Q: What is the target?

A: It is an Actinomycetes protein containing an HMA (heavy-metal-associated) domain, and the sequence here may be just one domain of it. The binder is a 121-residue nanobody, numbered sequentially rather than by an antibody scheme. Every structure and outcome here is a computed prediction, not a measurement.

Q: These are the starting sequences.

Target: MSSTVTYTVSGMSCGHCEKAINGEVSGLPGVTAVASDAKAGTVTVTAESPLSDEQIAAAVDEAGYELVGRAA

Nanobody: QVQLVESGGGLVQAGGSLRLSCAASGFTSDDLVYHWYRQAPGKEREWVAAILSWKGTTHYADSVKGRFTISRDNAKNTVYLQMNSLKPEDTAVYYCNVNDVSYSYPTYNYWGQGTQVTVSS

Where is the site?

A: It covers a target helix including Glu18 to Gly27, the following loop, and the strand from Thr32 to Asp37, with Glu48 and Glu62 nearby. The nanobody meets it with all three CDR loops and some framework residues. This design is the first baseline.

Q: Does predicted binding survive Asn99Leu and Val101Leu, both in CDR3?

A: Yes, about intact, so the baseline stays. Asn99 rests against the target's Ser26, and leucine extends that contact to Val31 and Thr32. At 101, valine touches the target's Asn22 and Gly23, but leucine keeps only Asn22. A gain and a loss may be cancelling.

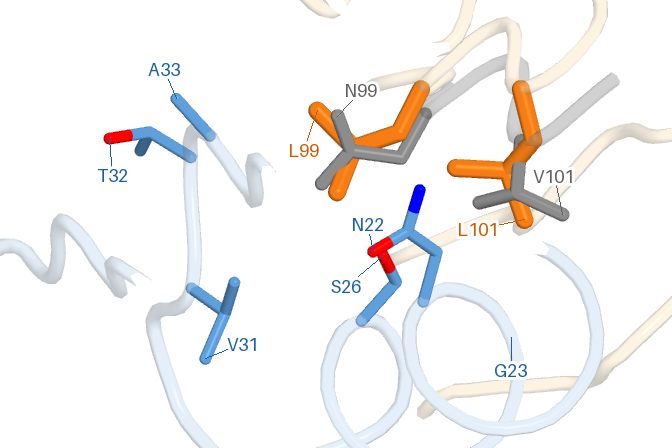
Asn99Leu and Val101Leu near the target's Asn22, Gly23, Ser26, Val31 and Thr32, with old side chains gray, new ones orange and target residues blue. Dashes in these pictures mark polar contacts in a single prediction; the discussion ignores those that don't recur across predictions.

Q: Could Lys55Ser in CDR2 and Asn109Asp in CDR3 weaken the interaction?

A: Yes, the prediction is far weaker, with no reliable placement of the nanobody. Lys55 forms salt bridges with the target's Glu24 and Glu62, which short, neutral serine cannot replace. Asp109 puts a charge where asparagine lies against the target's Thr32. Either swap could be responsible.

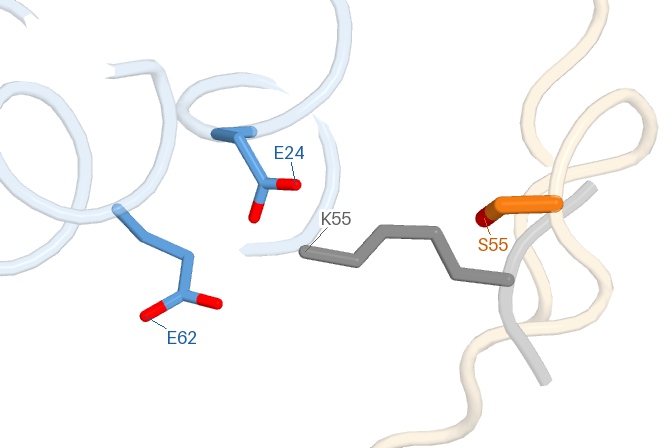
Lys55Ser beside the target's Glu24 and Glu62.

Q: With Asp31Trp in CDR1 and Asn109Gly, is binding gained or reduced?

A: Reduced, in the prediction, and the docking becomes uncertain. Tryptophan cannot reproduce Asp31's salt bridge with the target's Lys19, and glycine has no side chain to lay against its Thr32. The two effects cannot be separated.

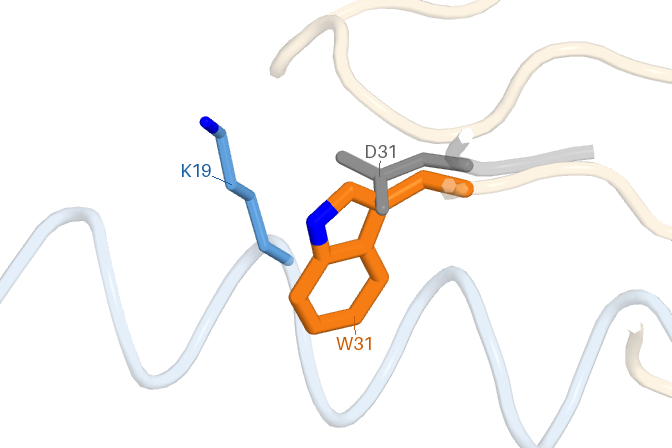
Asp31Trp beside the target's Lys19.

Q: Does modelled binding survive His35Ile in CDR1 and Ser104His in CDR3?

A: No, it weakens, and no dependable pose emerges. His35 hydrogen-bonds to the backbone of the target's Ser26 and touches Gly27, whereas isoleucine's side chain cannot hydrogen-bond. Ser104 bonds to the target's Glu18, and a histidine ring may be too large there.

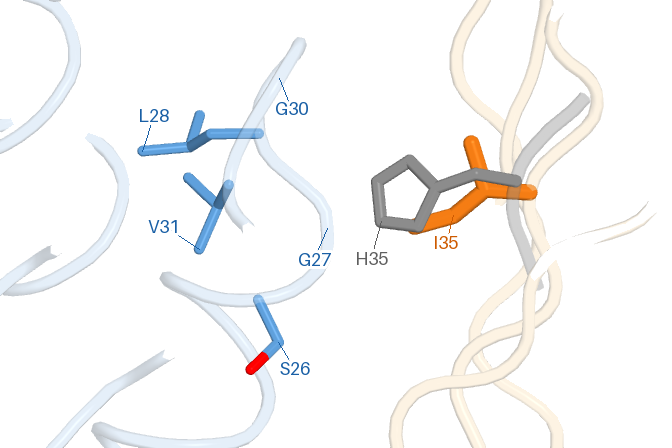
His35Ile near the target's Ser26 and Gly27.

Q: Could Asp31Thr and, in CDR2, Leu52Tyr weaken the interaction?

A: Unlikely; predicted binding stays similar, and neither is kept. Thr31 still touches the target's Lys19 but gives up the salt bridge. Tyr52 keeps leucine's contact with the target's Glu24, hydrogen-bonds to its backbone and reaches Gly27. These extra contacts bring no net benefit.

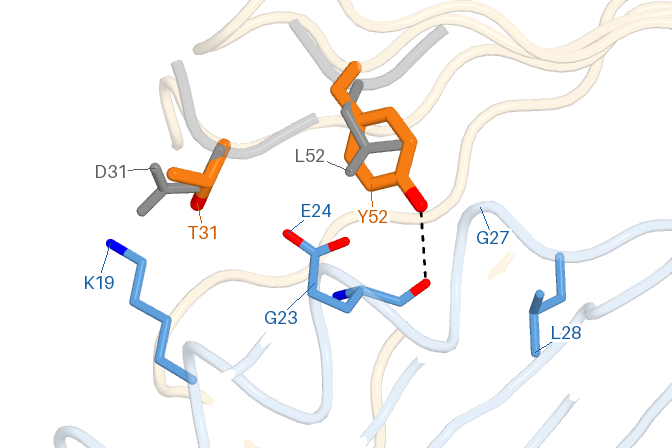
Leu52Tyr and Asp31Thr near the target's Lys19, Glu24 and Gly27.

Q: With Val33Asn in CDR1 and Ser102Glu in CDR3, is binding gained or reduced?

A: Greatly reduced, by prediction, leaving the complex without a trustworthy pose. Val33 sits against the target's Ser26, and asparagine puts a polar amide in that spot. Ser102 only grazes the target's Lys19. Glutamate might in principle pair with that lysine, but nothing here shows it doing so.

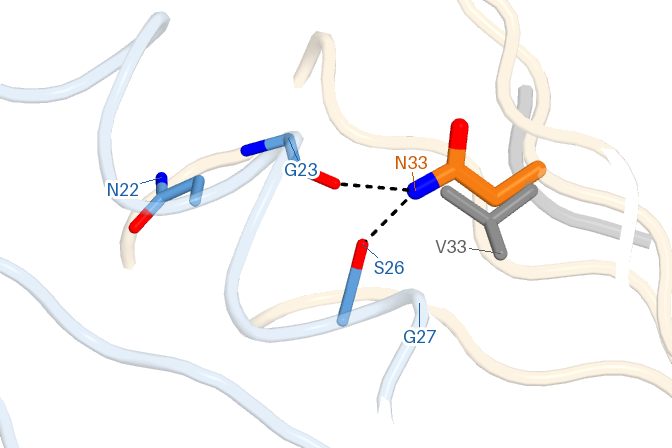
Val33Asn beside the target's Asn22, Gly23, Ser26 and Gly27.

Q: Does predicted binding survive Tyr105Asp and Pro106Gly in CDR3?

A: Yes, and it improves, so this variant becomes the baseline. Tyr105 only brushes the target's Asn22, Val34 and Ala35, and aspartate brushes just Ala35. Glycine loosens proline's contact with Ala35, while framework Trp47 gains one with the target's Gly30. The contacts hardly explain the gain; perhaps removing the rigid proline lets the loop settle better.

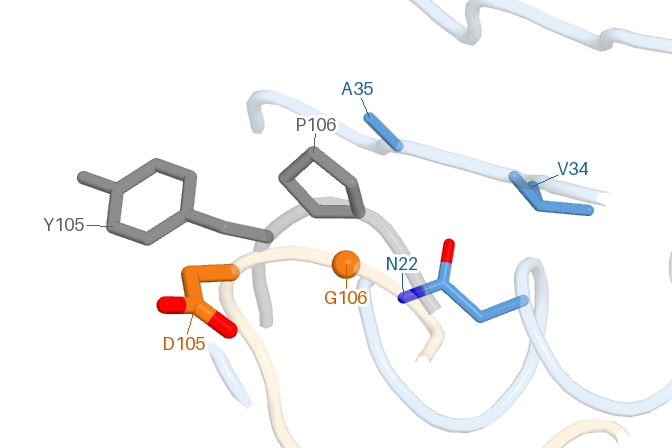
Pro106Gly and Tyr105Asp near the target's Asn22, Val34 and Ala35.

Q: Could Ser104Met and Thr107His, also in CDR3, weaken the interaction?

A: Yes, they likely weaken it severely, and the model finds no firm arrangement. Thr107 lies against the target's Asn22 and Val34, and hydrogen-bonds to Val34's backbone through both its own backbone and its hydroxyl. Histidine probably cannot match that geometry. Methionine also adds bulk where Ser104 now skims the target's helix.

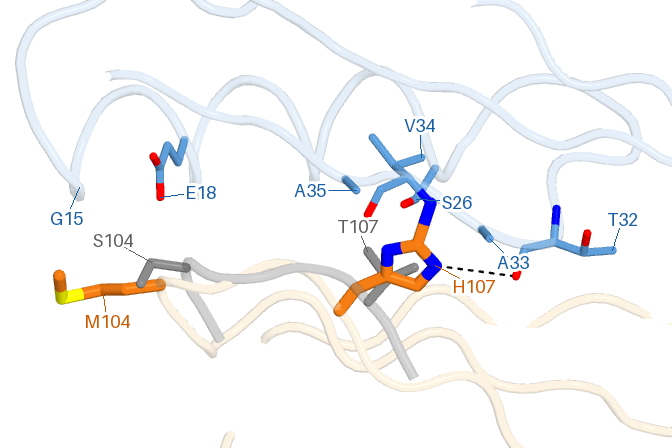
Thr107His and Ser104Met near the target's Gly15, Glu18 and Val34.

Q: With Val33Gln alone, is binding gained or reduced?

A: Sharply reduced, the model predicts, with no convincing pose. This time the loss belongs to one swap. Together with the asparagine variant, it suggests that the spot against the target's Ser26 suits a compact, nonpolar side chain better than an amide.

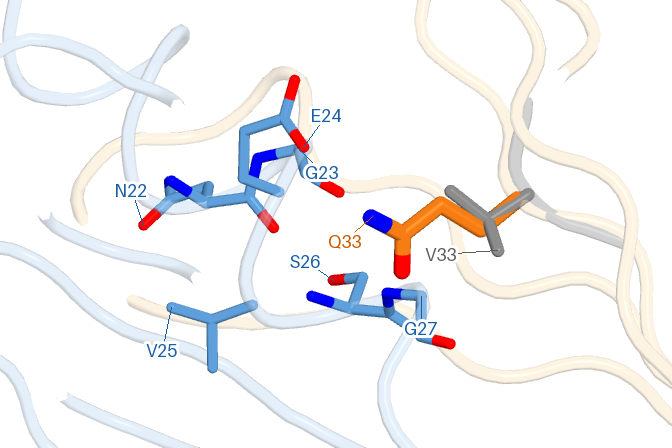
Val33Gln, with the variant laid onto the earlier design's pose, near the target's Asn22 to Gly27.

Q: Does computed binding survive Asn99Leu on its own?

A: Yes, and it improves, making this the baseline. Asn99 here touches the target's Ser26 and Thr32 and hydrogen-bonds to Val31's backbone. Leucine trades that bond for packing against all three, which seems to suit the spot. The binder's Asn109 also gains a bond to Thr32's backbone. The earlier tie involved Val101Leu and a different baseline, and either could account for the difference.

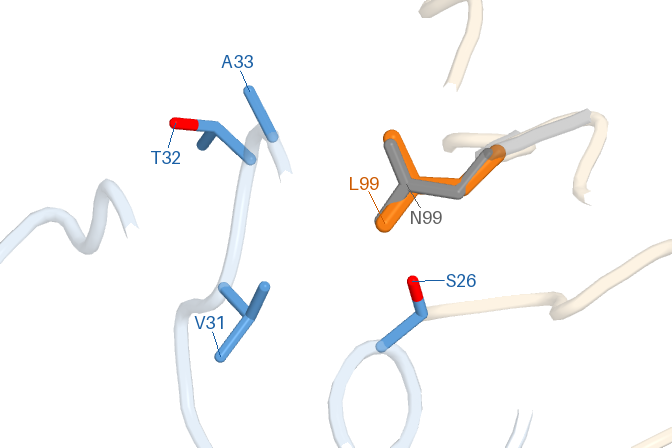
Asn99Leu against the target's Ser26, Val31 and Thr32.

Q: Could Asp105Tyr and Tyr108Lys in CDR3 weaken the interaction?

A: Unlikely; they are predicted to strengthen it, and both join the baseline. Asp105 scarcely reaches the target. The restored tyrosine lies against the target's Ala35 and Asp37, while its backbone hydrogen-bonds to Glu18, Asn22 and the backbone of Ser36. It does much more than at the start, possibly because its neighbour is now glycine. Position 108 makes no lasting contact either way, though lysine could contribute indirectly.

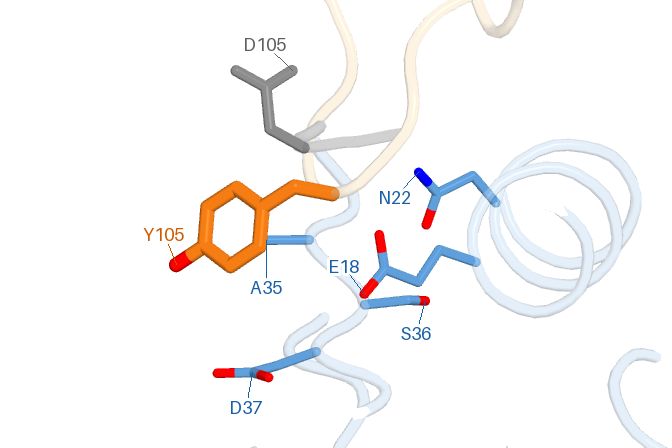
Asp105Tyr among the target's Glu18, Asn22, Ala35, Ser36 and Asp37.

Q: With Ser102Thr and Tyr105Leu, is binding gained or reduced?

A: Heavily reduced in the model. Leu105 keeps only the backbone bond to the target's Ser36, losing the packing and the bonds to the helix. Thr102 loses the bond that serine's backbone now makes to the target's Lys19. Lost backbone bonds suggest that the loop shifts.

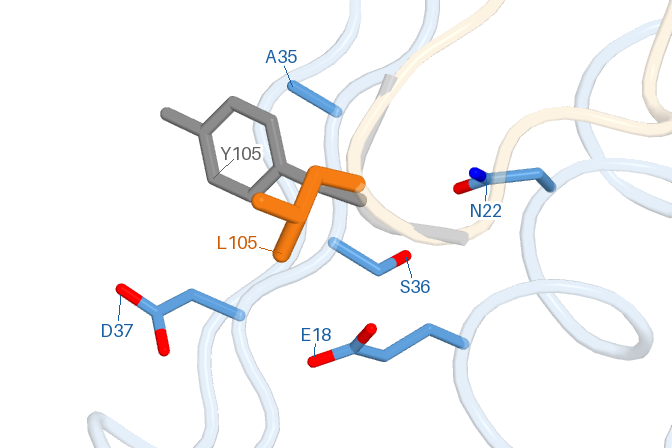
Tyr105Leu near the target's Glu18, Asn22 and Ala35 to Asp37.

Q: Does predicted binding survive His35Met and Tyr105Phe?

A: No, it weakens greatly, and the nanobody's position becomes uncertain. Phenylalanine removes only a hydroxyl, and Tyr105's hydrogen bonds to the target run through its backbone. Methionine cannot replace His35's bond to the target's Ser26, so it is the likelier cause, though that is not isolated.

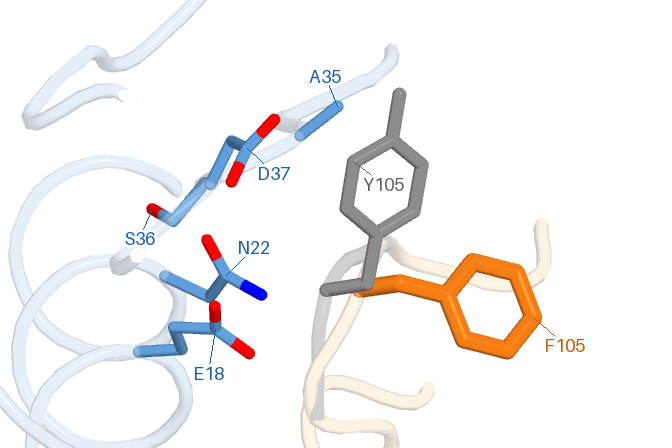
Tyr105Phe near the target's Glu18, Asn22 and Ala35 to Asp37.

Q: Could Ser104Thr and Thr107Ser weaken the interaction?

A: Yes, predicted binding falls steeply. Ser107 preserves the hydrogen bonds to the target's Val34 but, lacking the methyl group, no longer packs against Asn22 or Val34. Thr104 adds a methyl yet loosens serine's contact with the target's Gly15. The loop appears sensitive to very small changes in shape.

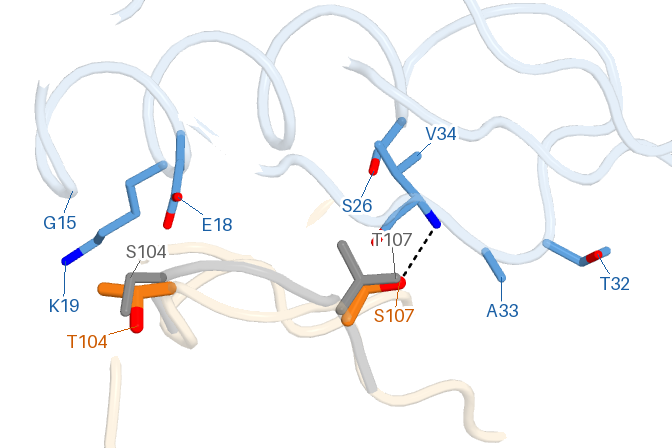
Thr107Ser and Ser104Thr near the target's Gly15, Glu18 and Val34.

Q: With Leu99Val and Ser102Phe, is binding gained or reduced?

A: Much reduced, by prediction. The shorter valine keeps the target's Thr32 but no longer reaches Ser26 or Val31. Phe102 loses the backbone bond to the target's Lys19, and the binder's His35, Ser104 and Tyr105 also shed contacts, so the disturbance spreads.

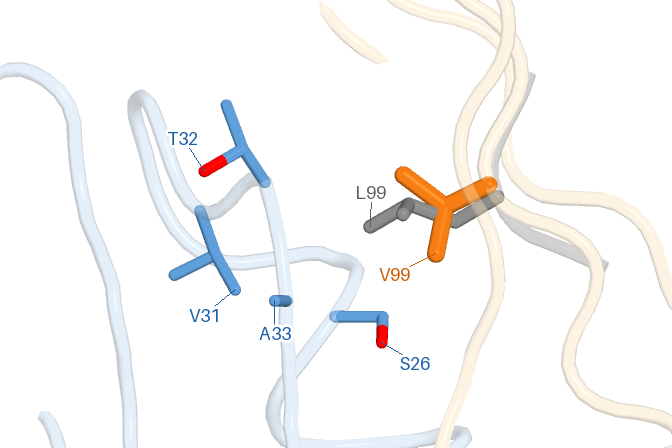
Leu99Val near the target's Ser26, Val31 and Thr32.

Q: Does modelled binding survive Leu52Glu and Tyr105His?

A: No, it weakens greatly. Glu52 replaces leucine's packing with a negative charge beside the target's Glu24, where repulsion is expected. His105 keeps the backbone bonds and adds a side-chain bond to the target's Ser36, but loses the packing on Ala35 and Asp37. Both swaps may contribute.

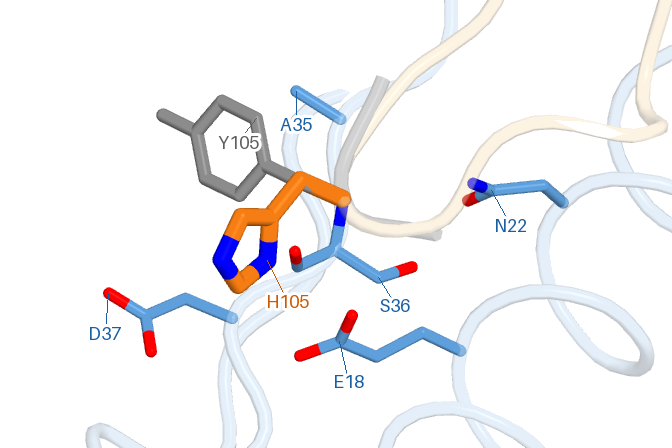
Tyr105His near the target's Glu18, Asn22 and Ala35 to Asp37.

Q: Which design is best overall?

A: The one carrying Asn99Leu, Pro106Gly and Tyr108Lys, with Tyr105 restored. It is predicted to bind far better than the start, with moderate confidence in its interface.

Final nanobody: QVQLVESGGGLVQAGGSLRLSCAASGFTSDDLVYHWYRQAPGKEREWVAAILSWKGTTHYADSVKGRFTISRDNAKNTVYLQMNSLKPEDTAVYYCNVLDVSYSYGTKNYWGQGTQVTVSS

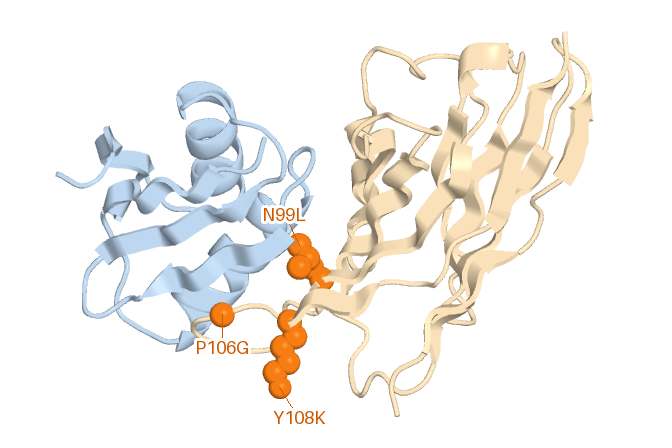
The whole final complex, with the target pale blue, the binder pale orange and side chains that differ from the start as orange spheres.

Q: What does this target want from a binder?

A: The predictions favor a CDR3 fitted along the target's helix and strand: leucine at 99, small serines at 102 and 104, tyrosine at 105 beside glycine at 106, and threonine at 107 bonding to the target's Val34. Against the helix, they favor the binder's compact Val33, hydrogen-bonding His35, an uncharged residue at 52, and Lys55 facing the target's Glu24 and Glu62. Framework Tyr37, Arg45 and Trp47 cover the target's Pro29, Gly30 and Glu48, though no variant tests them.

The clearest thing to avoid is an amide at binder position 33. On evidence from paired swaps only, the predictions also argue against negative charge at 52, removing His35 or Lys55, enlarging 102 or 104, shortening Leu99, and replacing Thr107.